Target, a glyoxalase from an unclassified Kitasatospora (possibly one domain of it): MPINTALVPVFTEEDRHSDTVVLYQHVTGTAAGPTLRMPATGLSATVVGPVLVLSGAEEALAPTRAVGVVFTVDSLAGTTELLLAQGAELVRDLPAMPHGRARHLRHPDGLVAEYLELAPGGQPS

Starting binder, a 67-residue minibinder: MDELLNDLLNILVFAFAYYRDYGKDNGKKSLADIVKYFADSYIKNNKVSKEEKKLFEVLVEYPDDED

Computed backbone of the complex, before any changes:
Amino acid sequence: MPINTALVPVFTEEDRHSDTVVLYQHVTGTAAGPTLRMPATGLSATVVGPVLVLSGAEEALAPTRAVGVVFTVDSLAGTTELLLAQGAELVRDLPAMPHGRARHLRHPDGLVAEYLELAPGGQPS
Amino acid sequence: MDELLNDLLNILVFAFAYYRDYGKDNGKKSLADIVKYFADSYIKNNKVSKEEKKLFEVLVEYPDDED
């Protein structure tokens, strides 16, 4: 199964976070989901249907700002191999985390996507 | 440290991706537990300083029913 789910990241200023959430509630016809905040850094993330509204310091956002979509996949290696064979470029190979790994690939059409492989054995629940 | 700040963003993204894929319960504890596991795991594996650990504090806010 190549892609399980998708999130569309939207990057905004910290003082525009709430207004942006409201915009995407209107556009998606969906009530906003929960918000995660890291108060020491000013980072905020709110899910609204398929949209993930992100705000915070530019230093935190900049390496990911080019990403137009976040896909979860069963196999990052397999997905990467397929995309490279189709002319995509590896833009960023993010450091492995104990509960998953991510890469940014630029598709031949110019879309930059983040591909996440989640480690189901991570057992957060 | 530029990588730390983006790693914090990635923890939030991973948490929401995981929550959608495996968390069927939209309750506060389920999302908070997911975020805590990712943050604690990062801290364990990356030798985060005592001062840097404060950056990992996460608050979970649920919307009002009357949006």

The site was a largely nonpolar face of the target's strands and their neighboring loops. The binder's first helix lay across it, reaching target L36, M38 and L116. Its second helix met the target loop at M97 to H99, and a short binder strand paired with target T35 to R37.

Every structure and outcome described here was computed, and none was measured. Each variant carried two binder substitutions and was compared with the template, the best design up to that point.

## Variant 1

L8->V with S41->Q came out behind in the prediction. On the first helix, V8 kept contact with target M38 and added L43, while Q41 on the second helix still met target P98. Binder N45 lost its contact with that proline, perhaps disturbed by the longer glutamine nearby.

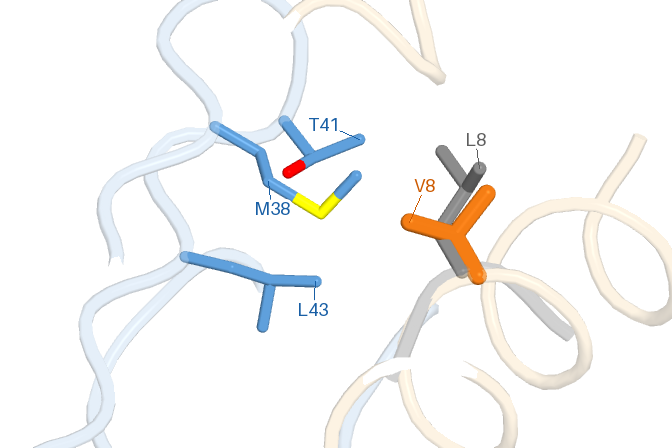
L8->V beside target M38, T41 and L43, with the old side chain gray, the new one orange and target residues blue. The close-ups each come from a single predicted structure, whose polar contacts are dashed; some don't hold up in repeat predictions, and the text doesn't count them.

## Variant 2

N6->I with D21->K, both on the first helix, was predicted to boost binding. N6 had hydrogen-bonded to target T64, R92 and the A60 backbone, whereas I6 lay against P63 and R92. D21 had hydrogen-bonded to target T5 and T72, whereas K21 only grazed L118. Polar groups must shed water to form such bonds, so nonpolar contact at position 6 may have been the better bargain, although neither substitution was tested alone. This variant became the template.

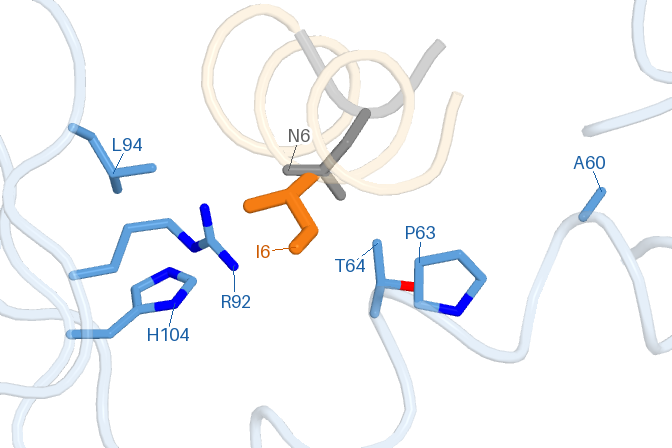
N6->I with target A60, P63, T64 and R92.

## Variant 3

S41->A with L59->F was predicted to be neutral, and the template stayed. A41 still touched target P98. In the binder's strand, F59 preserved both the backbone hydrogen bond to target R37 and the contact with P39, so the larger ring apparently added little.

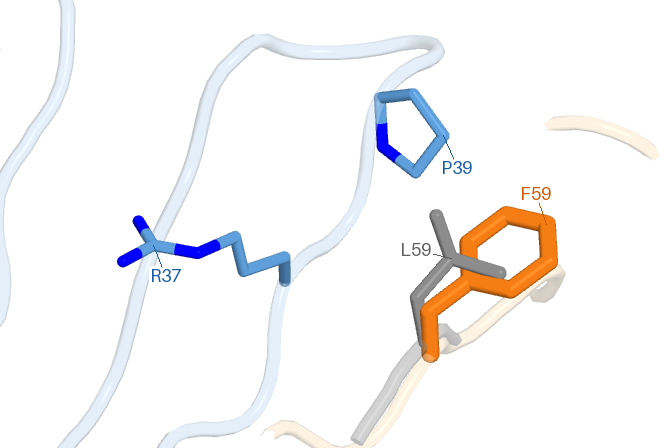
L59->F beside target R37 and P39.

## Variant 4

E57->S with Y62->F was inferior by the score. Both lay in binder loops: position 57 remained at the fringe of target R37 to P39, and F62 met target P34 as tyrosine had. These contacts did not explain the decline.

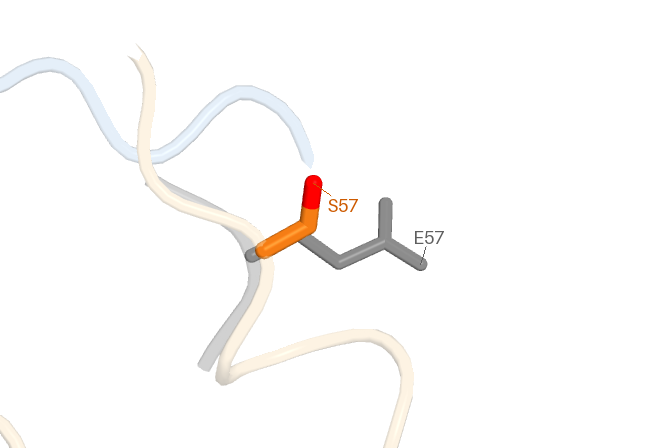
E57->S, with no target residue near enough to be drawn.

## Variant 5

F16->L with K54->M came out level in the prediction and was not carried forward. On the first helix, L16 retained target L36, A45 and V47 and exchanged L52 for T46, suggesting that an aliphatic side chain could also serve this greasy patch. Position 54, on the third helix, only brushed target A40 with either residue.

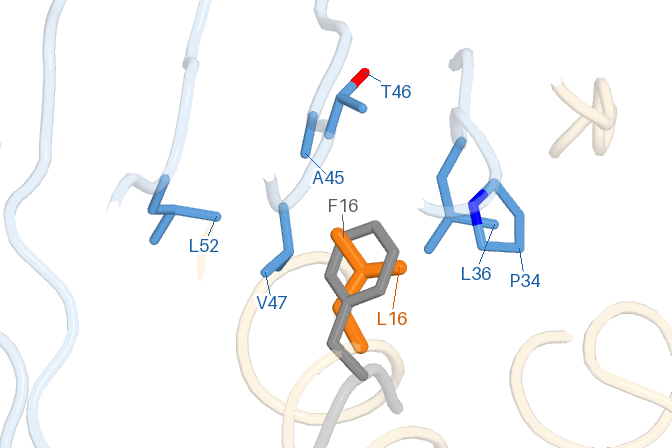
F16->L among target L36, A45, T46, V47 and L52.

## Variant 6

Y18->I with V60->L was predicted to diminish binding greatly. Y18, on the first helix, had spanned target H99 and L118, but isoleucine reached only L118. In the strand, L60 lost valine's contact with target L36, and binder V58 lost its own. Valine's branched shape suits strands, so the swap may have loosened this segment, though the lost aromatic ring could also have mattered.

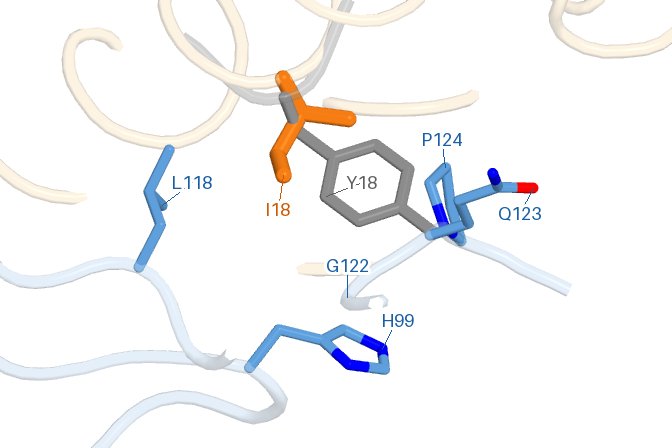
Y18->I near target H99 and L118.

## Variant 7

I6->M with E61->H came out behind the template in the prediction. M6 kept target P63 but lost R92. In the strand, H61 held the backbone hydrogen bond to target T35 but gave up the salt bridge and side-chain contact with R37. Mostly uncharged histidine was probably a poor partner for that arginine.

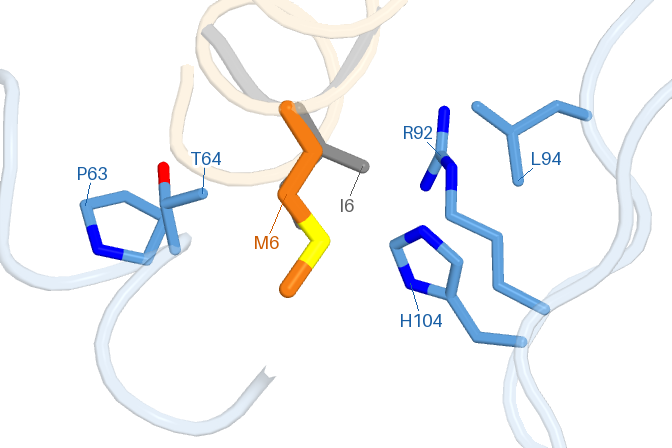
I6->M near target P63, T64 and R92.

## Variant 8

F14->W with Y37->L was predicted to be deleterious. F14, on the first helix, had nestled among target M97, G100 to A102, L116 and L118. The bulkier tryptophan gained H99 but lost A102, suggesting a shifted fit. On the second helix, L37 still touched target H99 but lacked tyrosine's hydrogen bond to it and its contact with P98.

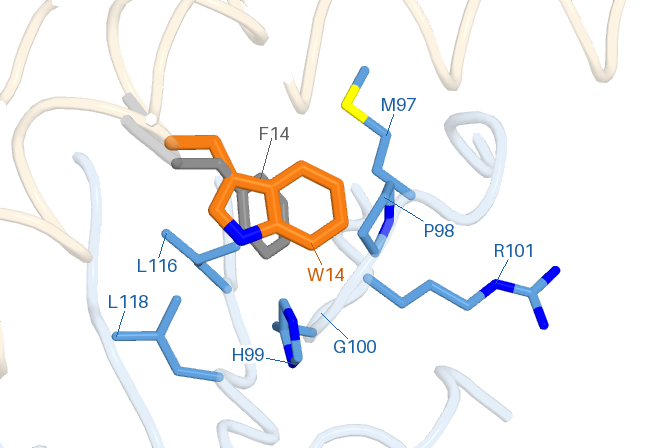
F14->W among target M97, H99, G100, R101, L116 and L118.

## Variant 9

By the score, F14->L with L59->E was inferior. L14 no longer reached target R101, A102 or L118, and probably underfilled the pocket. E59 maintained the strand pairing but put a charge against nonpolar target P39.

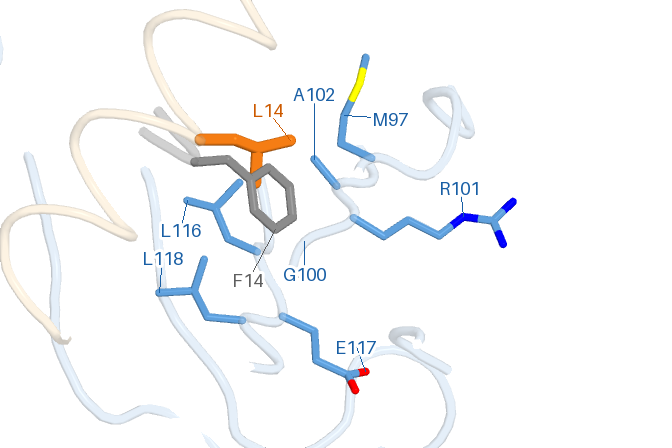
F14->L with target M97, G100, R101, A102, L116 and L118.

## Variant 10

I34->M with N46->H was predicted to diminish binding. Position 34, on the second helix, had no stable target contact before or after, and H46, in a loop, merely skimmed target P95, which asparagine had rested against. Binder I11 and Y42 both lost target M97, possibly because the helices had shifted.

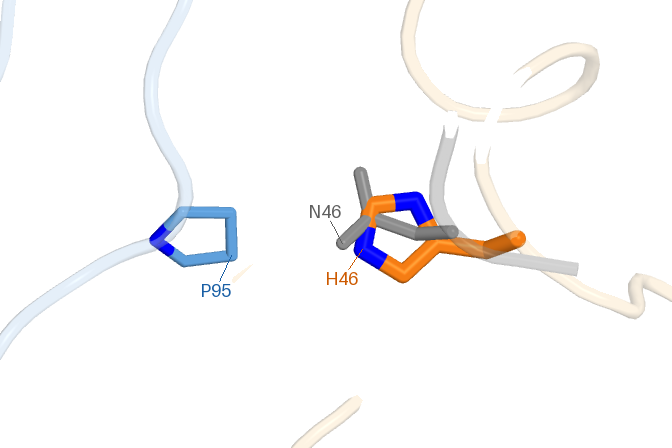
N46->H beside target P95.

## Variant 11

The prediction put V58->T with E61->D behind. T58, just before the strand, still met target L36 and M38 but brought a hydroxyl to their nonpolar surface. D61 retained the backbone bond to target T35 and the salt bridge to R37, yet the shorter side chain no longer lay along the arginine. Either change could have been costly.

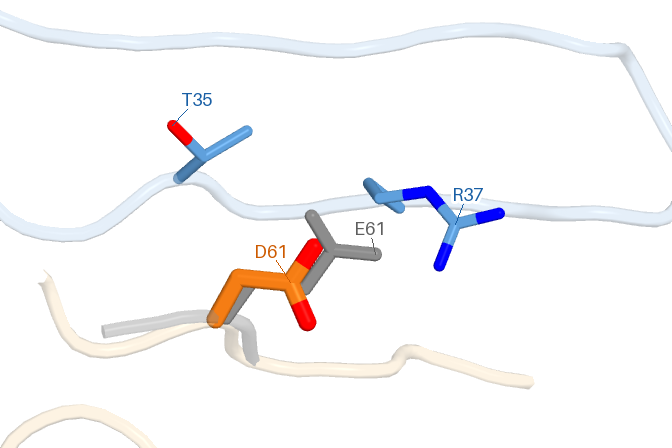
E61->D beside target T35 and R37.

## Variant 12

K21->F with Y37->W was far inferior by the score. K21 had been peripheral, while Y37 had contacted target P98 and hydrogen-bonded to H99. The variant could not be placed reliably on the target, so its new contacts and the cause of the drop remained unknown.

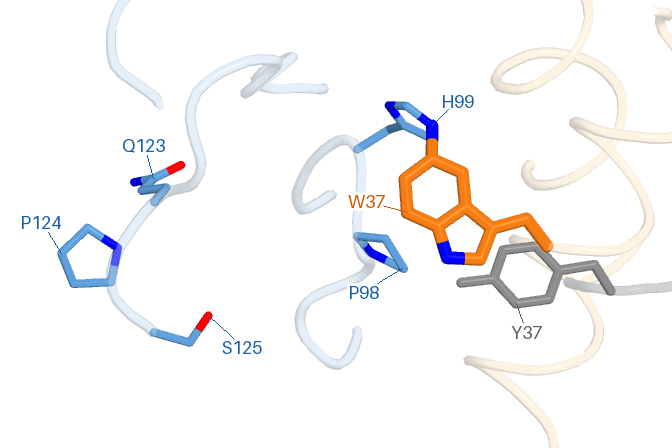
Y37->W with target P98, H99 and Q123 to S125.

## Variant 13

Y37->S with V58->Y came out behind in the prediction. Serine scarcely reached target P98 and H99, and the hydrogen bond to H99 disappeared. Y58 met target L36 and M38 as valine had, but binder L31 lost L36, perhaps through crowding.

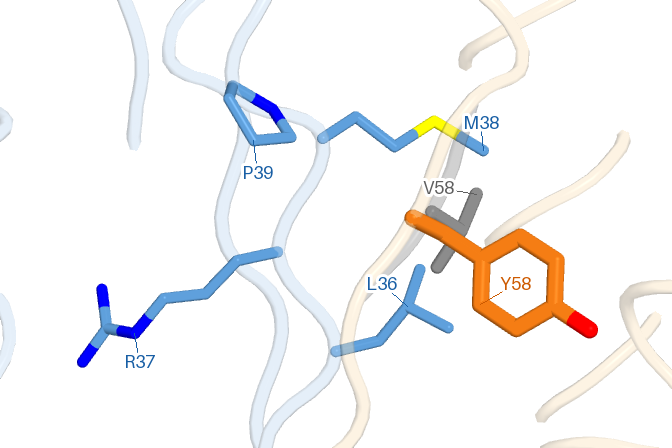
V58->Y near target L36 to P39.

## Variant 14

V35->A with L59->E was predicted to be deleterious. A35, on the second helix, still touched target L36 but offered less nonpolar surface, and E59 again sat against target P39. Both variants containing E59 also lost the contacts of binder D2 and L5 with target P63, hinting at a wider shift.

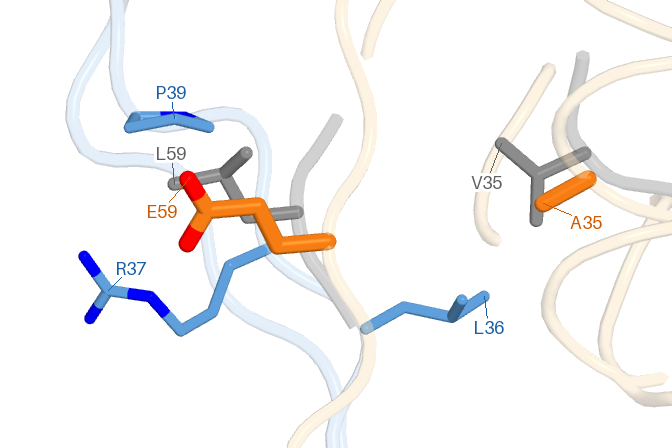
L59->E and V35->A with target L36, R37 and P39.

## Variant 15

I34->T with E57->Q was inferior by the score. Position 34 still made no lasting target contact, and position 57 stayed marginal to target R37 to P39. The contacts offered no explanation, though I34 may have supported the binder's own fold.

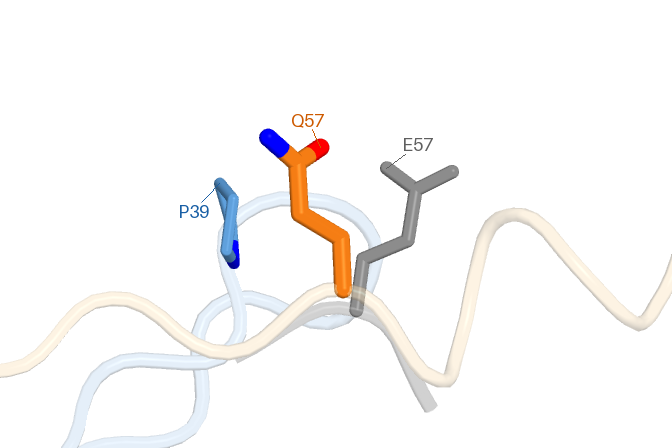
E57->Q near target P39.

## Variant 16

F16->W with V35->Q was predicted to diminish binding. W16 kept target V47 but left L36, A45 and L52 for G33 and P34, as though too large for the original patch. Q35 still met target L36, now with a polar amide less suited to leucine.

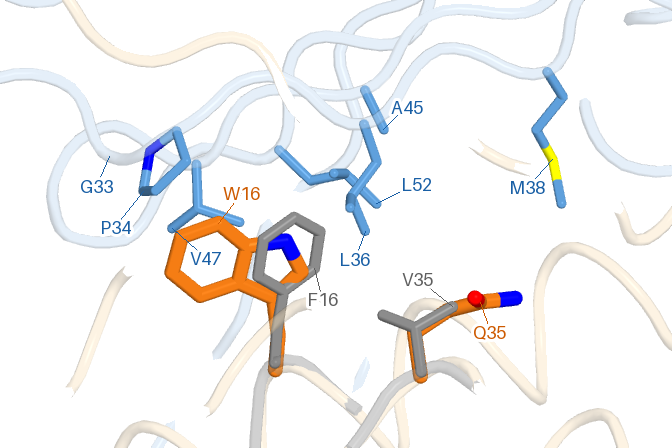
F16->W and V35->Q with target G33, P34, L36, A45, V47 and L52.

## Variant 17

L9->F with A17->T, both on the first helix, came out ahead in the prediction. In the template, L9 had rested only against target T64, whereas F9 also reached L52, L54, V67 and V70. A17 had grazed target L118, and T17 added just faint contacts with T72 and L116. Filling a hydrophobic pocket with the ring was the likelier source of the gain, although the pair was never separated. This variant became the template.

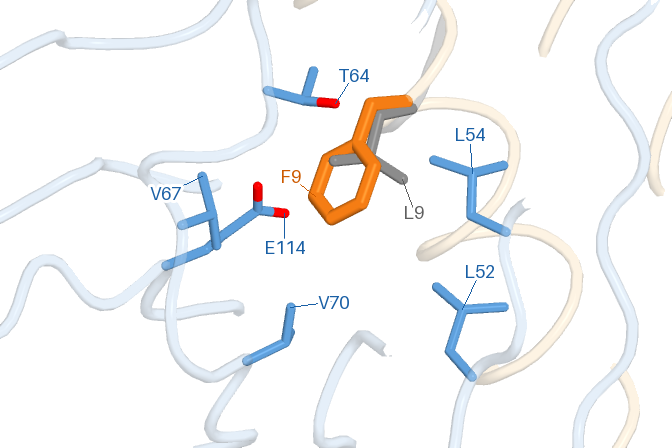
L9->F among target L52, L54, T64, V67 and V70.

## The final design and the target's preferences

Variant 17 was the best overall, combining N6->I, L9->F, A17->T and D21->K. It was far superior to the starting binder by the score, and its interface was predicted with confidence.

Final binder: MDELLIDLFNILVFAFTYYRKYGKDNGKKSLADIVKYFADSYIKNNKVSKEEKKLFEVLVEYPDDED

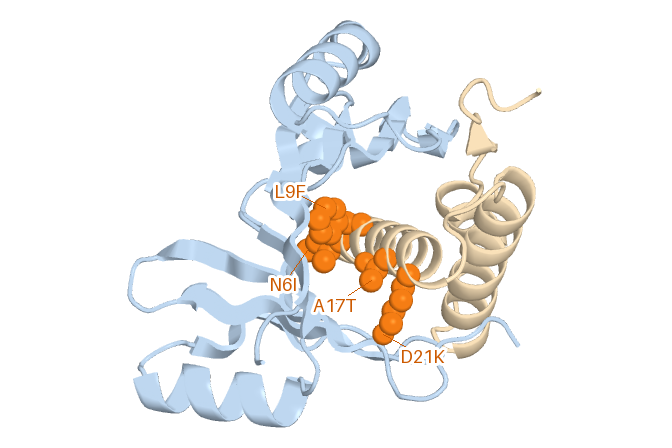
The final complex, with the target pale blue, the binder pale orange and side chains that differ from the start as orange spheres.

Because substitutions came in pairs, preferences at single positions remained inferences. The predictions favored a first helix with well-fitted hydrophobic side chains: isoleucine at 6 against target P63 and R92, phenylalanine at 9 toward target L52, L54 and V70, and phenylalanine at 14 between target M97 and L116. Position 16 accepted phenylalanine or leucine against target L36 and V47.

At the edges, they favored binder tyrosines at 18 and 37 beside target H99, and valines at 35, 58 and 60 around target L36. The paired strand did best with a nonpolar residue at 59 against target P39 and glutamate at 61 opposite target R37.

The predictions argued against tryptophan at binder positions 14, 16 and 37, smaller side chains at 14, 18 and 37, and polar or charged groups at 35, 58 and 59. They also favored leaving binder I34 and E57 alone, despite how little these touched the target.